Biochemist: Our starting design is a 66-residue minibinder against a BTB domain-containing protein from Penicillium.

The target sequence is: MKPSKALTFQEFLGSDTVELYTPTSSESWKIHRKLVVSKCKALESAFTQDFSERTSGQYTFKETTHDTVARFIEWTYRGDYSEDELTPMDVPHAEKPDPKSPQSGLTSDENKTLQAHTPLCHLRVYIFSDTYLVSELKDLSFEKFTAVVRDIGRPKNLDEQLAAIDCLSLAFSKLPLHDKLPAWLAQYAAWCLENLRLQTKFHELLQAIPSLSYRMMDTLNPAKEAPWDVKPFKYRVPSYDASGLFEDNDY

The binder starts as: GAEEEMERAVNALKLKLINYRRELRALELSETAERQRVIGQILATWAEIKRVDPDADQSQARLYEN

This is the structural model for those sequences.
Amino acid sequence: MKPSKALTFQEFLGSDTVELYTPTSSESWKIHRKLVVSKCKALESAFTQDFSERTSGQYTFKETTHDTVARFIEWTYRGDYSEDELTPMDVPHAEKPDPKSPQSGLTSDENKTLQAHTPLCHLRVYIFSDTYLVSELKDLSFEKFTAVVRDIGRPKNLDEQLAAIDCLSLAFSKLPLHDKLPAWLAQYAAWCLENLRLQTKFHELLQAIPSLSYRMMDTLNPAKEAPWDVKPFKYRVPSYDASGLFEDNDY
Amino acid sequence: GAEEEMERAVNALKLKLINYRRELRALELSETAERQRVIGQILATWAEIKRVDPDADQSQARLYEN
Repeated sequence: MKPSKALTFQEFLGSDTVELYTPTSSESWKIHRKLVVSKCKALESAFTQDFSERTSGQYTFKETTHDTVARFIEWTYRGDYSEDELTPMDVPHAEKPDPKSPQSGLTSDENKTLQAHTPLCHLRVYIFSDTYLVSELKDLSFEKFTAVVRDIGRPKNLDEQLAAIDCLSLAFSKLPLHDKLPAWLAQYAAWCLENLRLQTKFHELLQAIPSLSYRMMDTLNPAKEAPWDVKPFKYRVPSYDASGLFEDNDY
Repeated sequence: GAEEEMERAVNALKLKLINYRRELRALELSETAERQRVIGQILATWAEIKRVDPDADQSQARLYEN
């Protein structure tokens, strides 16, 4: 791995490596201690105090995905991370590739599914950054997340609608209520209400997370007509049955 | 020196914050009492950070206040 020029080259060469793990992967990364600590100063205490991490030179990022940690590491070395390397692991609903189908790349439908879930990878980096107090990466991932959601606009198909619902669920489950992202997402959900309310999963989300409903109500308008002013059922002149419209010589 | 001791103390408290934040994220939203207990620990740790370093940025603490 090529060392970053964000710190002096000699600072990287002068530090030992530590091993970083996730609970869901046997793979680990060896990364320069001084670089990690420079980007997440709180982890210095894990490697310099009398904790098991200091003795082993290892740290496990609980409650996060392998690919999220990989994006954190990429960012420590490069000052940025890639969204273009989505994998089926980044997409909770992705079907396994058919091993018997000869494909030179992704089908159009598979590519649409992956592209729809791009916001989720940035949201995971955002949550990671909030958890580990990495405010620079939190800001970067906020900008990437909101830019991708803006490019999608209103979610016009099932994949985009499910991805938006997944992002709402994750953000409201994992972030502090007063973080700016839940508020931003509640406004986005209200703006997209026509599209999202088509999905049973959205109604289930509103039941599970009442704070989302409360936040959306702050931006939604009440109905314009009172119930006594709503156009009534097509009335039936006294007639023969429920289908009496064809027999309604009136009105 | 004294500044290095303050930085080590603040970083140890921030590691404690990381641990509480992981604990909070592991709890289900329905576990209201336990979530409030952990939030209280987060706020208390931010208060201790401010006592050790009065210039420390406290903007993150406000995210957890009622």

How does it sit on the target?

Structural biologist: Every structure and outcome here is computed, not measured. Binder helix 1 supplies most of the interface. Its L15 lies against target S45, A46 and F51, while its K14, L17 and I18 gather around target L133. Further along, binder R21 and R25 both pair with target D130. Near the end of the binder, L63 and Y64 of helix 3 meet the target loop around P176.

Biochemist: Call the best design at any step the parent sequence. What does A12H/R21K do to it?

Structural biologist: A12 has a backbone hydrogen bond with target S45. R21 forms a salt bridge with target D130, hydrogen-bonds to its backbone and rests on target L133. The variant scores far below the parent sequence. It has no reliable placement on the target, and this step cannot separate the two mutations.

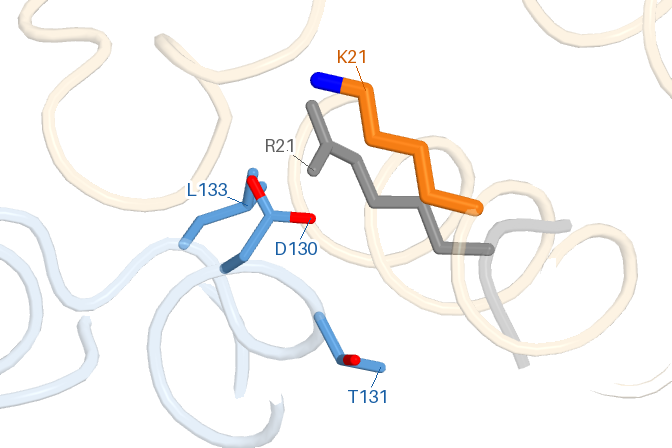
R21K overlaid on the parent pose near target D130, T131 and L133, with the old side chain gray, the new one orange and target residues blue. Throughout, dashed lines are the polar contacts of just the one model drawn; the discussion ignores those that don't recur across predictions.

Biochemist: And R21K alone?

Structural biologist: Now only the arginine facing target D130 changes, and the modelled interaction gets much weaker. No dependable pose emerges. Lysine keeps the charge, so the site probably needs arginine's reach and its ability to donate several hydrogen bonds.

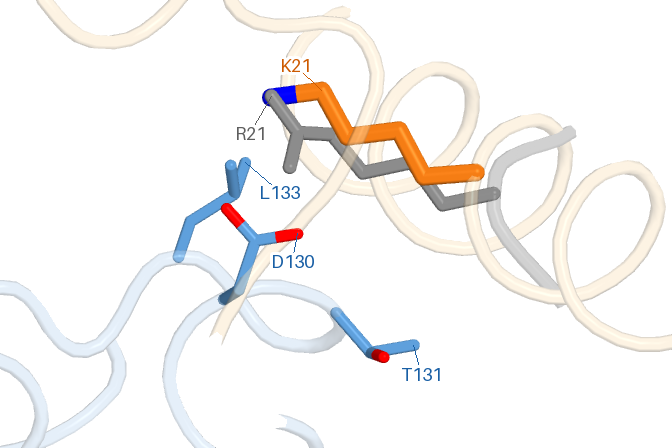
R21K overlaid on the parent pose beside target D130, T131 and L133.

Biochemist: What about R21L/A26K?

Structural biologist: This replaces the same arginine along with A26, which lies further down helix 1 against target E63. The pair is predicted to destabilize the complex greatly, leaving its geometry uncertain. Leucine cannot form a salt bridge, a plausible cause, though the lysine may contribute.

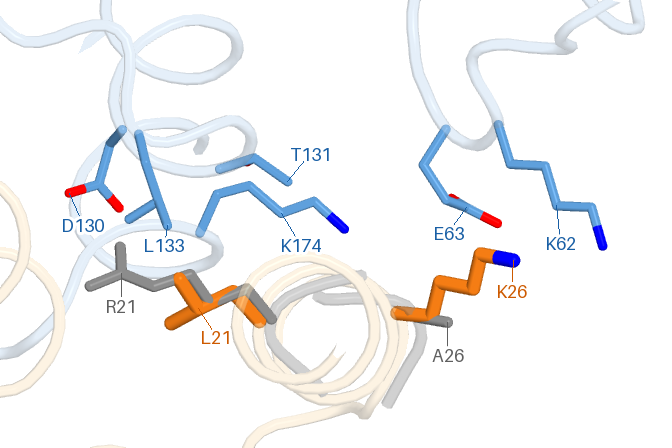
R21L/A26K overlaid on the parent pose near target E63, D130 and L133.

Biochemist: How does A26Y/Y64V fare?

Structural biologist: A26 touches target E63, and Y64 in helix 3 leans on target P176. The result scores far below the parent sequence, with no trustworthy pose. Aromatic rings often sit well against proline, so losing Y64 may matter, but its effect is not isolated.

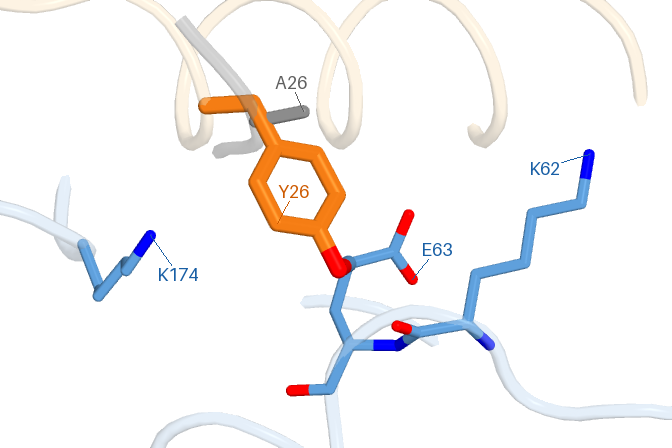
A26Y with target K62, E63 and K174.

Biochemist: What happens with I18H?

Structural biologist: I18, on helix 1, nestles among target A42, Y132 and L133. The modelled interaction becomes far weaker, and the binder's position is unresolved. A polar imidazole ring is probably a poor match for this largely hydrophobic patch.

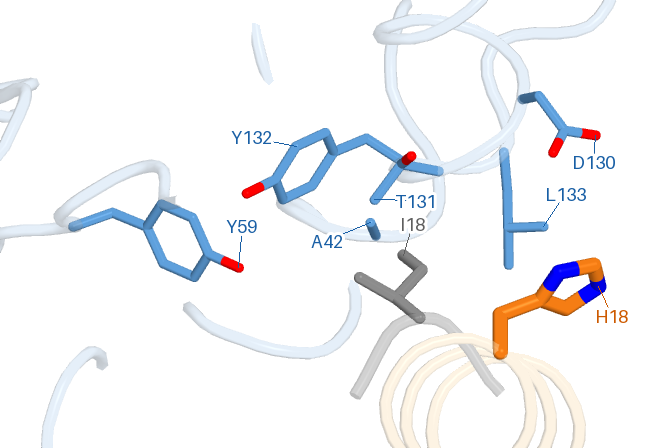
I18H with target A42, Y132 and L133.

Biochemist: And N11W/A26R?

Structural biologist: N11, earlier in helix 1, contacts target K41 and has a backbone hydrogen bond with target S45, while A26 meets target E63. These mutations are predicted to destabilize the complex severely. Both add bulk, so crowding is possible, but there is no reliable structure to show it.

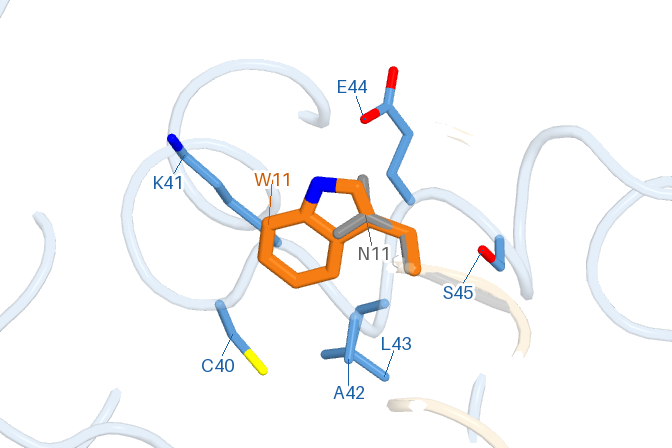
N11W overlaid on the parent pose near target K41, E44 and S45.

Biochemist: What does R25V/A26Y do?

Structural biologist: R25 makes a salt bridge to target D130 and hydrogen bonds to target T131 and the K174 backbone, with A26 beside target E63. The variant scores about level with the parent sequence and is not kept. V25 touches target E63 and I127 and retains a backbone hydrogen bond to target K174, which Y26 only grazes. Elsewhere, binder N11 and A12 lose their backbone bonds to target S45, and binder R22 no longer has the like charge of target K62 close by. Nonpolar packing may compensate for the lost polar contacts. Tyrosine is tolerated at 26 here, which casts suspicion on Y64V in the earlier pair.

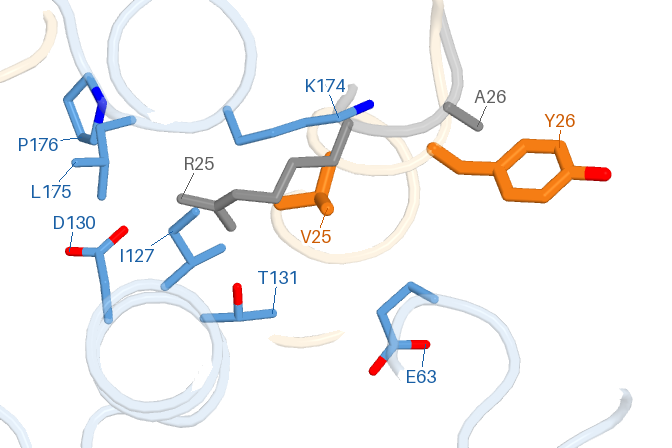
R25V/A26Y with target E63, I127, D130 and K174.

Biochemist: How about R25K?

Structural biologist: That changes only the arginine bonded to target D130, T131 and K174. It scores far below the parent sequence and cannot be placed with confidence. My inference is that lysine offers neither arginine's hydrogen-bond network nor valine's compact nonpolar surface.

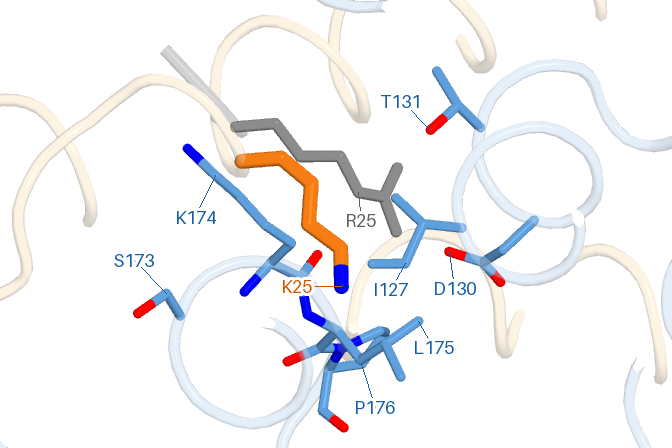
R25K overlaid on the parent pose near target D130, T131 and K174.

Biochemist: What about R62A, in helix 3?

Structural biologist: Binder R62 only brushes target H178. The modelled interaction is essentially unchanged, so the parent sequence stays. Alanine makes equally little contact, although binder L63 gains a backbone-to-backbone hydrogen bond with target H178. This arginine seems to contribute little.

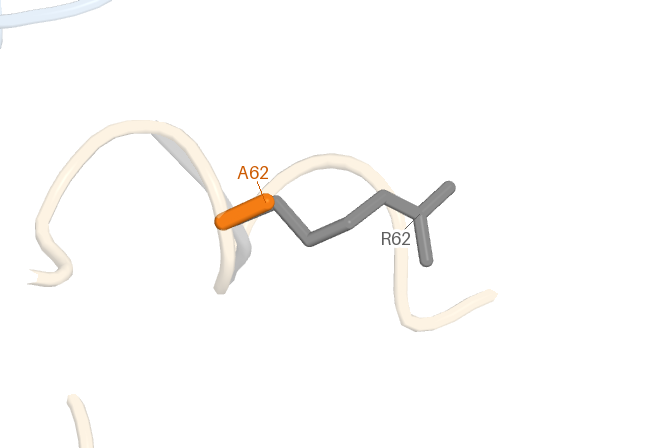
R62A, with no target residue near enough to draw.

Biochemist: And L15R?

Structural biologist: L15 sits against target S45, A46 and F51. The mutation is predicted to destabilize the complex greatly, and no clear pose remains. A long, charged side chain probably suits this mostly nonpolar surface poorly.

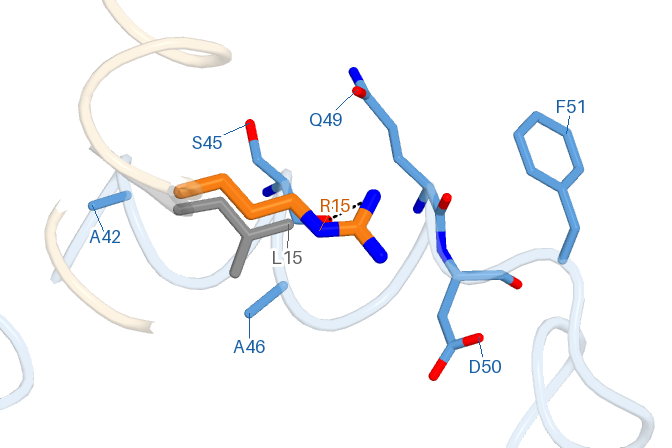
L15R with target S45, A46 and F51.

Biochemist: What comes of R21L/R25H?

Structural biologist: This removes both arginines that pair with target D130. The modelled interaction gets much weaker, without a dependable arrangement to inspect. Losing both salt bridges is a likely reason, though I cannot divide the effect between the mutations.

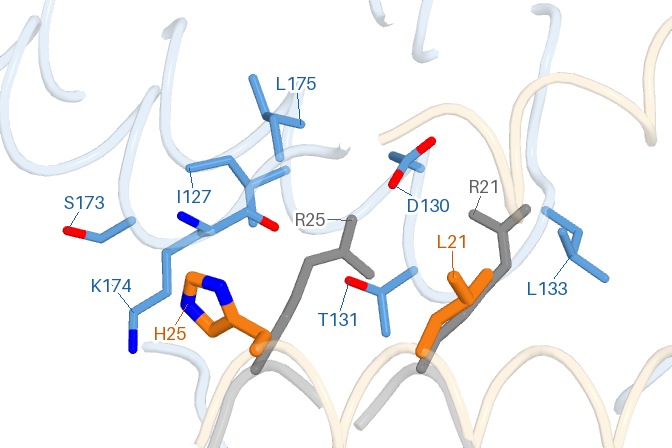
R21L/R25H overlaid on the parent pose near target D130, T131 and K174.

Biochemist: How does E65Q do?

Structural biologist: E65, in the binder's tail, has a backbone hydrogen bond with target H178. The variant scores below the parent sequence. Q65 holds no consistent contact with the target. Glutamine has the same backbone, so the negative charge may help indirectly by positioning the tail.

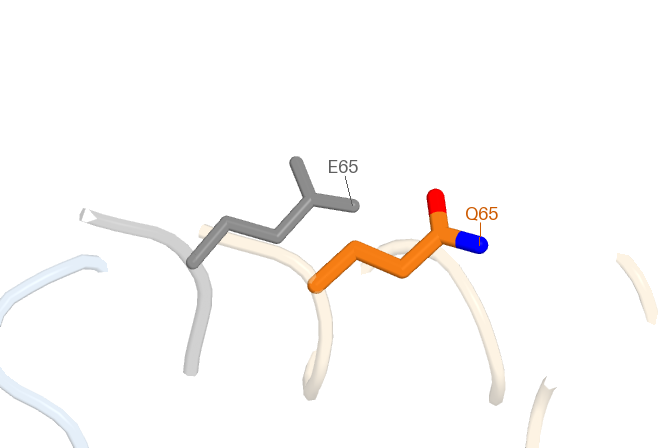
E65Q with the old binder overlaid on the new pose and no target residue near enough to draw.

Biochemist: And Q60R?

Structural biologist: Q60, in helix 3, makes only glancing contact with target D130 and K138. The modelled interaction becomes far weaker, and the pose is uncertain. Repulsion from target K138 is conceivable, but such light contacts do not explain so large a loss.

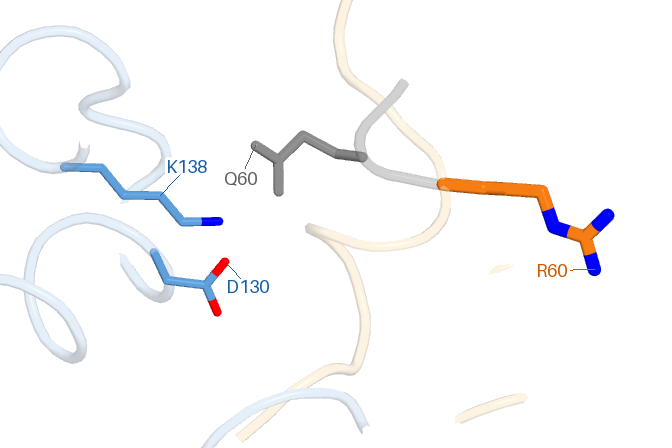
Q60R overlaid on the parent pose near target D130 and K138.

Biochemist: What happens with I18V/R22I?

Structural biologist: I18 contacts target A42, Y132 and L133. One helical turn on, R22 hydrogen-bonds to target Y59 and the T60 backbone, and lies against target Y132 and the positively charged K62. The variant scores above the parent sequence and takes its place. V18 keeps target Y132 and L133, while I22 rests on target K62 and Y132 without the hydrogen bonds. Relief of charge repulsion may outweigh their loss, but neither mutation can be credited alone.

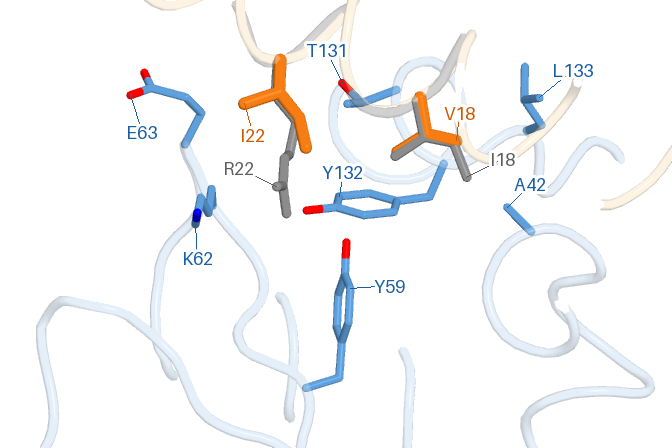
I18V/R22I with target Y59, K62, Y132 and L133.

Biochemist: On that parent sequence, what does A12L/R25E do?

Structural biologist: Here A12 just skims target S45 and Q49. R25 keeps its bonds to target D130, T131 and K174 and also touches target I127. The pair is predicted to destabilize the complex severely, with no credible pose. Glutamate near target D130 and E63 would probably be repelled, although A12L could also hurt.

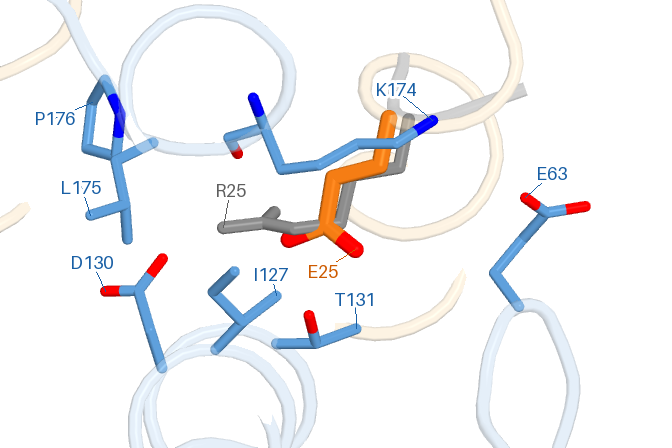
R25E overlaid on the parent pose near target E63, D130 and K174.

Biochemist: And R25L?

Structural biologist: It replaces that same arginine, with its salt bridge to target D130 and hydrogen bond to target T131. The modelled interaction gets stronger, and the mutation joins the parent sequence. L25 fits against target E63, T131 and K174, keeping the backbone hydrogen bond to K174. As the valine variant suggested, aliphatic packing seems able to replace the polar network, perhaps because binder R21 still pairs with target D130.

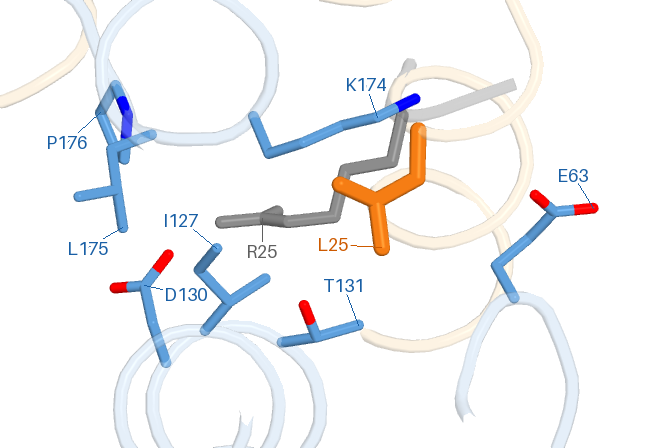
R25L with target E63, D130, T131 and K174.

Biochemist: What about L15Q/I22S?

Structural biologist: L15 now contacts target A42, S45 and A46, and I22 contacts target K62 and Y132. This step scores below the parent sequence and is dropped. Q15 loses target A42 and S22 loses target Y132, while their other contacts remain. Reduced hydrophobic packing at either position, or both, is the likely cost.

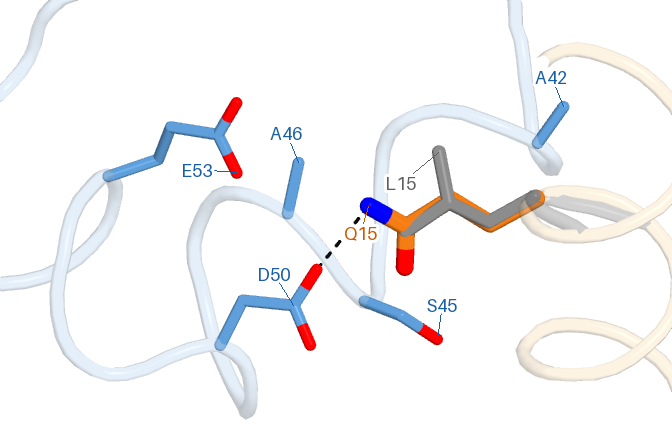
L15Q with target A42, S45 and A46.

Biochemist: Which design ranks highest overall?

Structural biologist: The one carrying I18V/R22I/R25L, which scores far above the starting design and has a confidently predicted interface.

Its sequence is: GAEEEMERAVNALKLKLVNYRIELLALELSETAERQRVIGQILATWAEIKRVDPDADQSQARLYEN

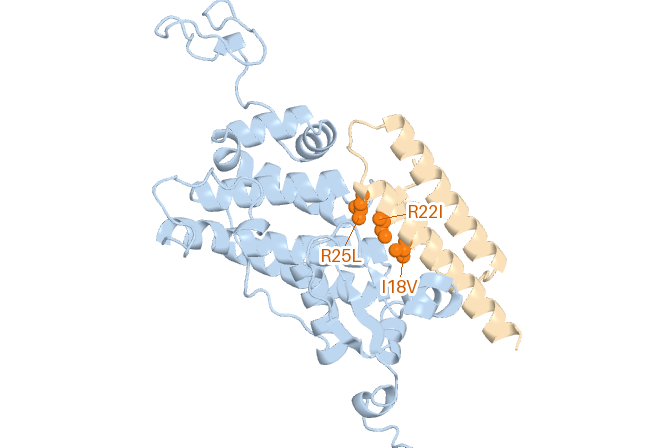
The whole final complex, with the target pale blue, the binder pale orange and the I18V/R22I/R25L side chains as orange spheres.

Biochemist: So what does this target want from a binder?

Structural biologist: The predictions favor an aliphatic stripe along helix 1 with one arginine beside it. Binder L15 covers target A42, S45 and A46; V18 meets target Y132 and L133; I22 meets target K62 and Y132; and L25 lies against target E63, T131 and K174. The arginine is R21, paired with target D130, where even lysine is a poor substitute. They also favor retaining binder L63, Y64 and E65 along the target loop from P176 to H178.

On the binder, they argue against arginine at 15 or 60, histidine at 18, lysine at 21 or 25, and glutamine at 65. Bulk at 11 or 12, glutamine at 15, serine at 22 and glutamate at 25 are suspect too, though seen only in pairs. Preserving charge is no guarantee here: the modelled interface depends more on whether each side chain fits its own patch of the target.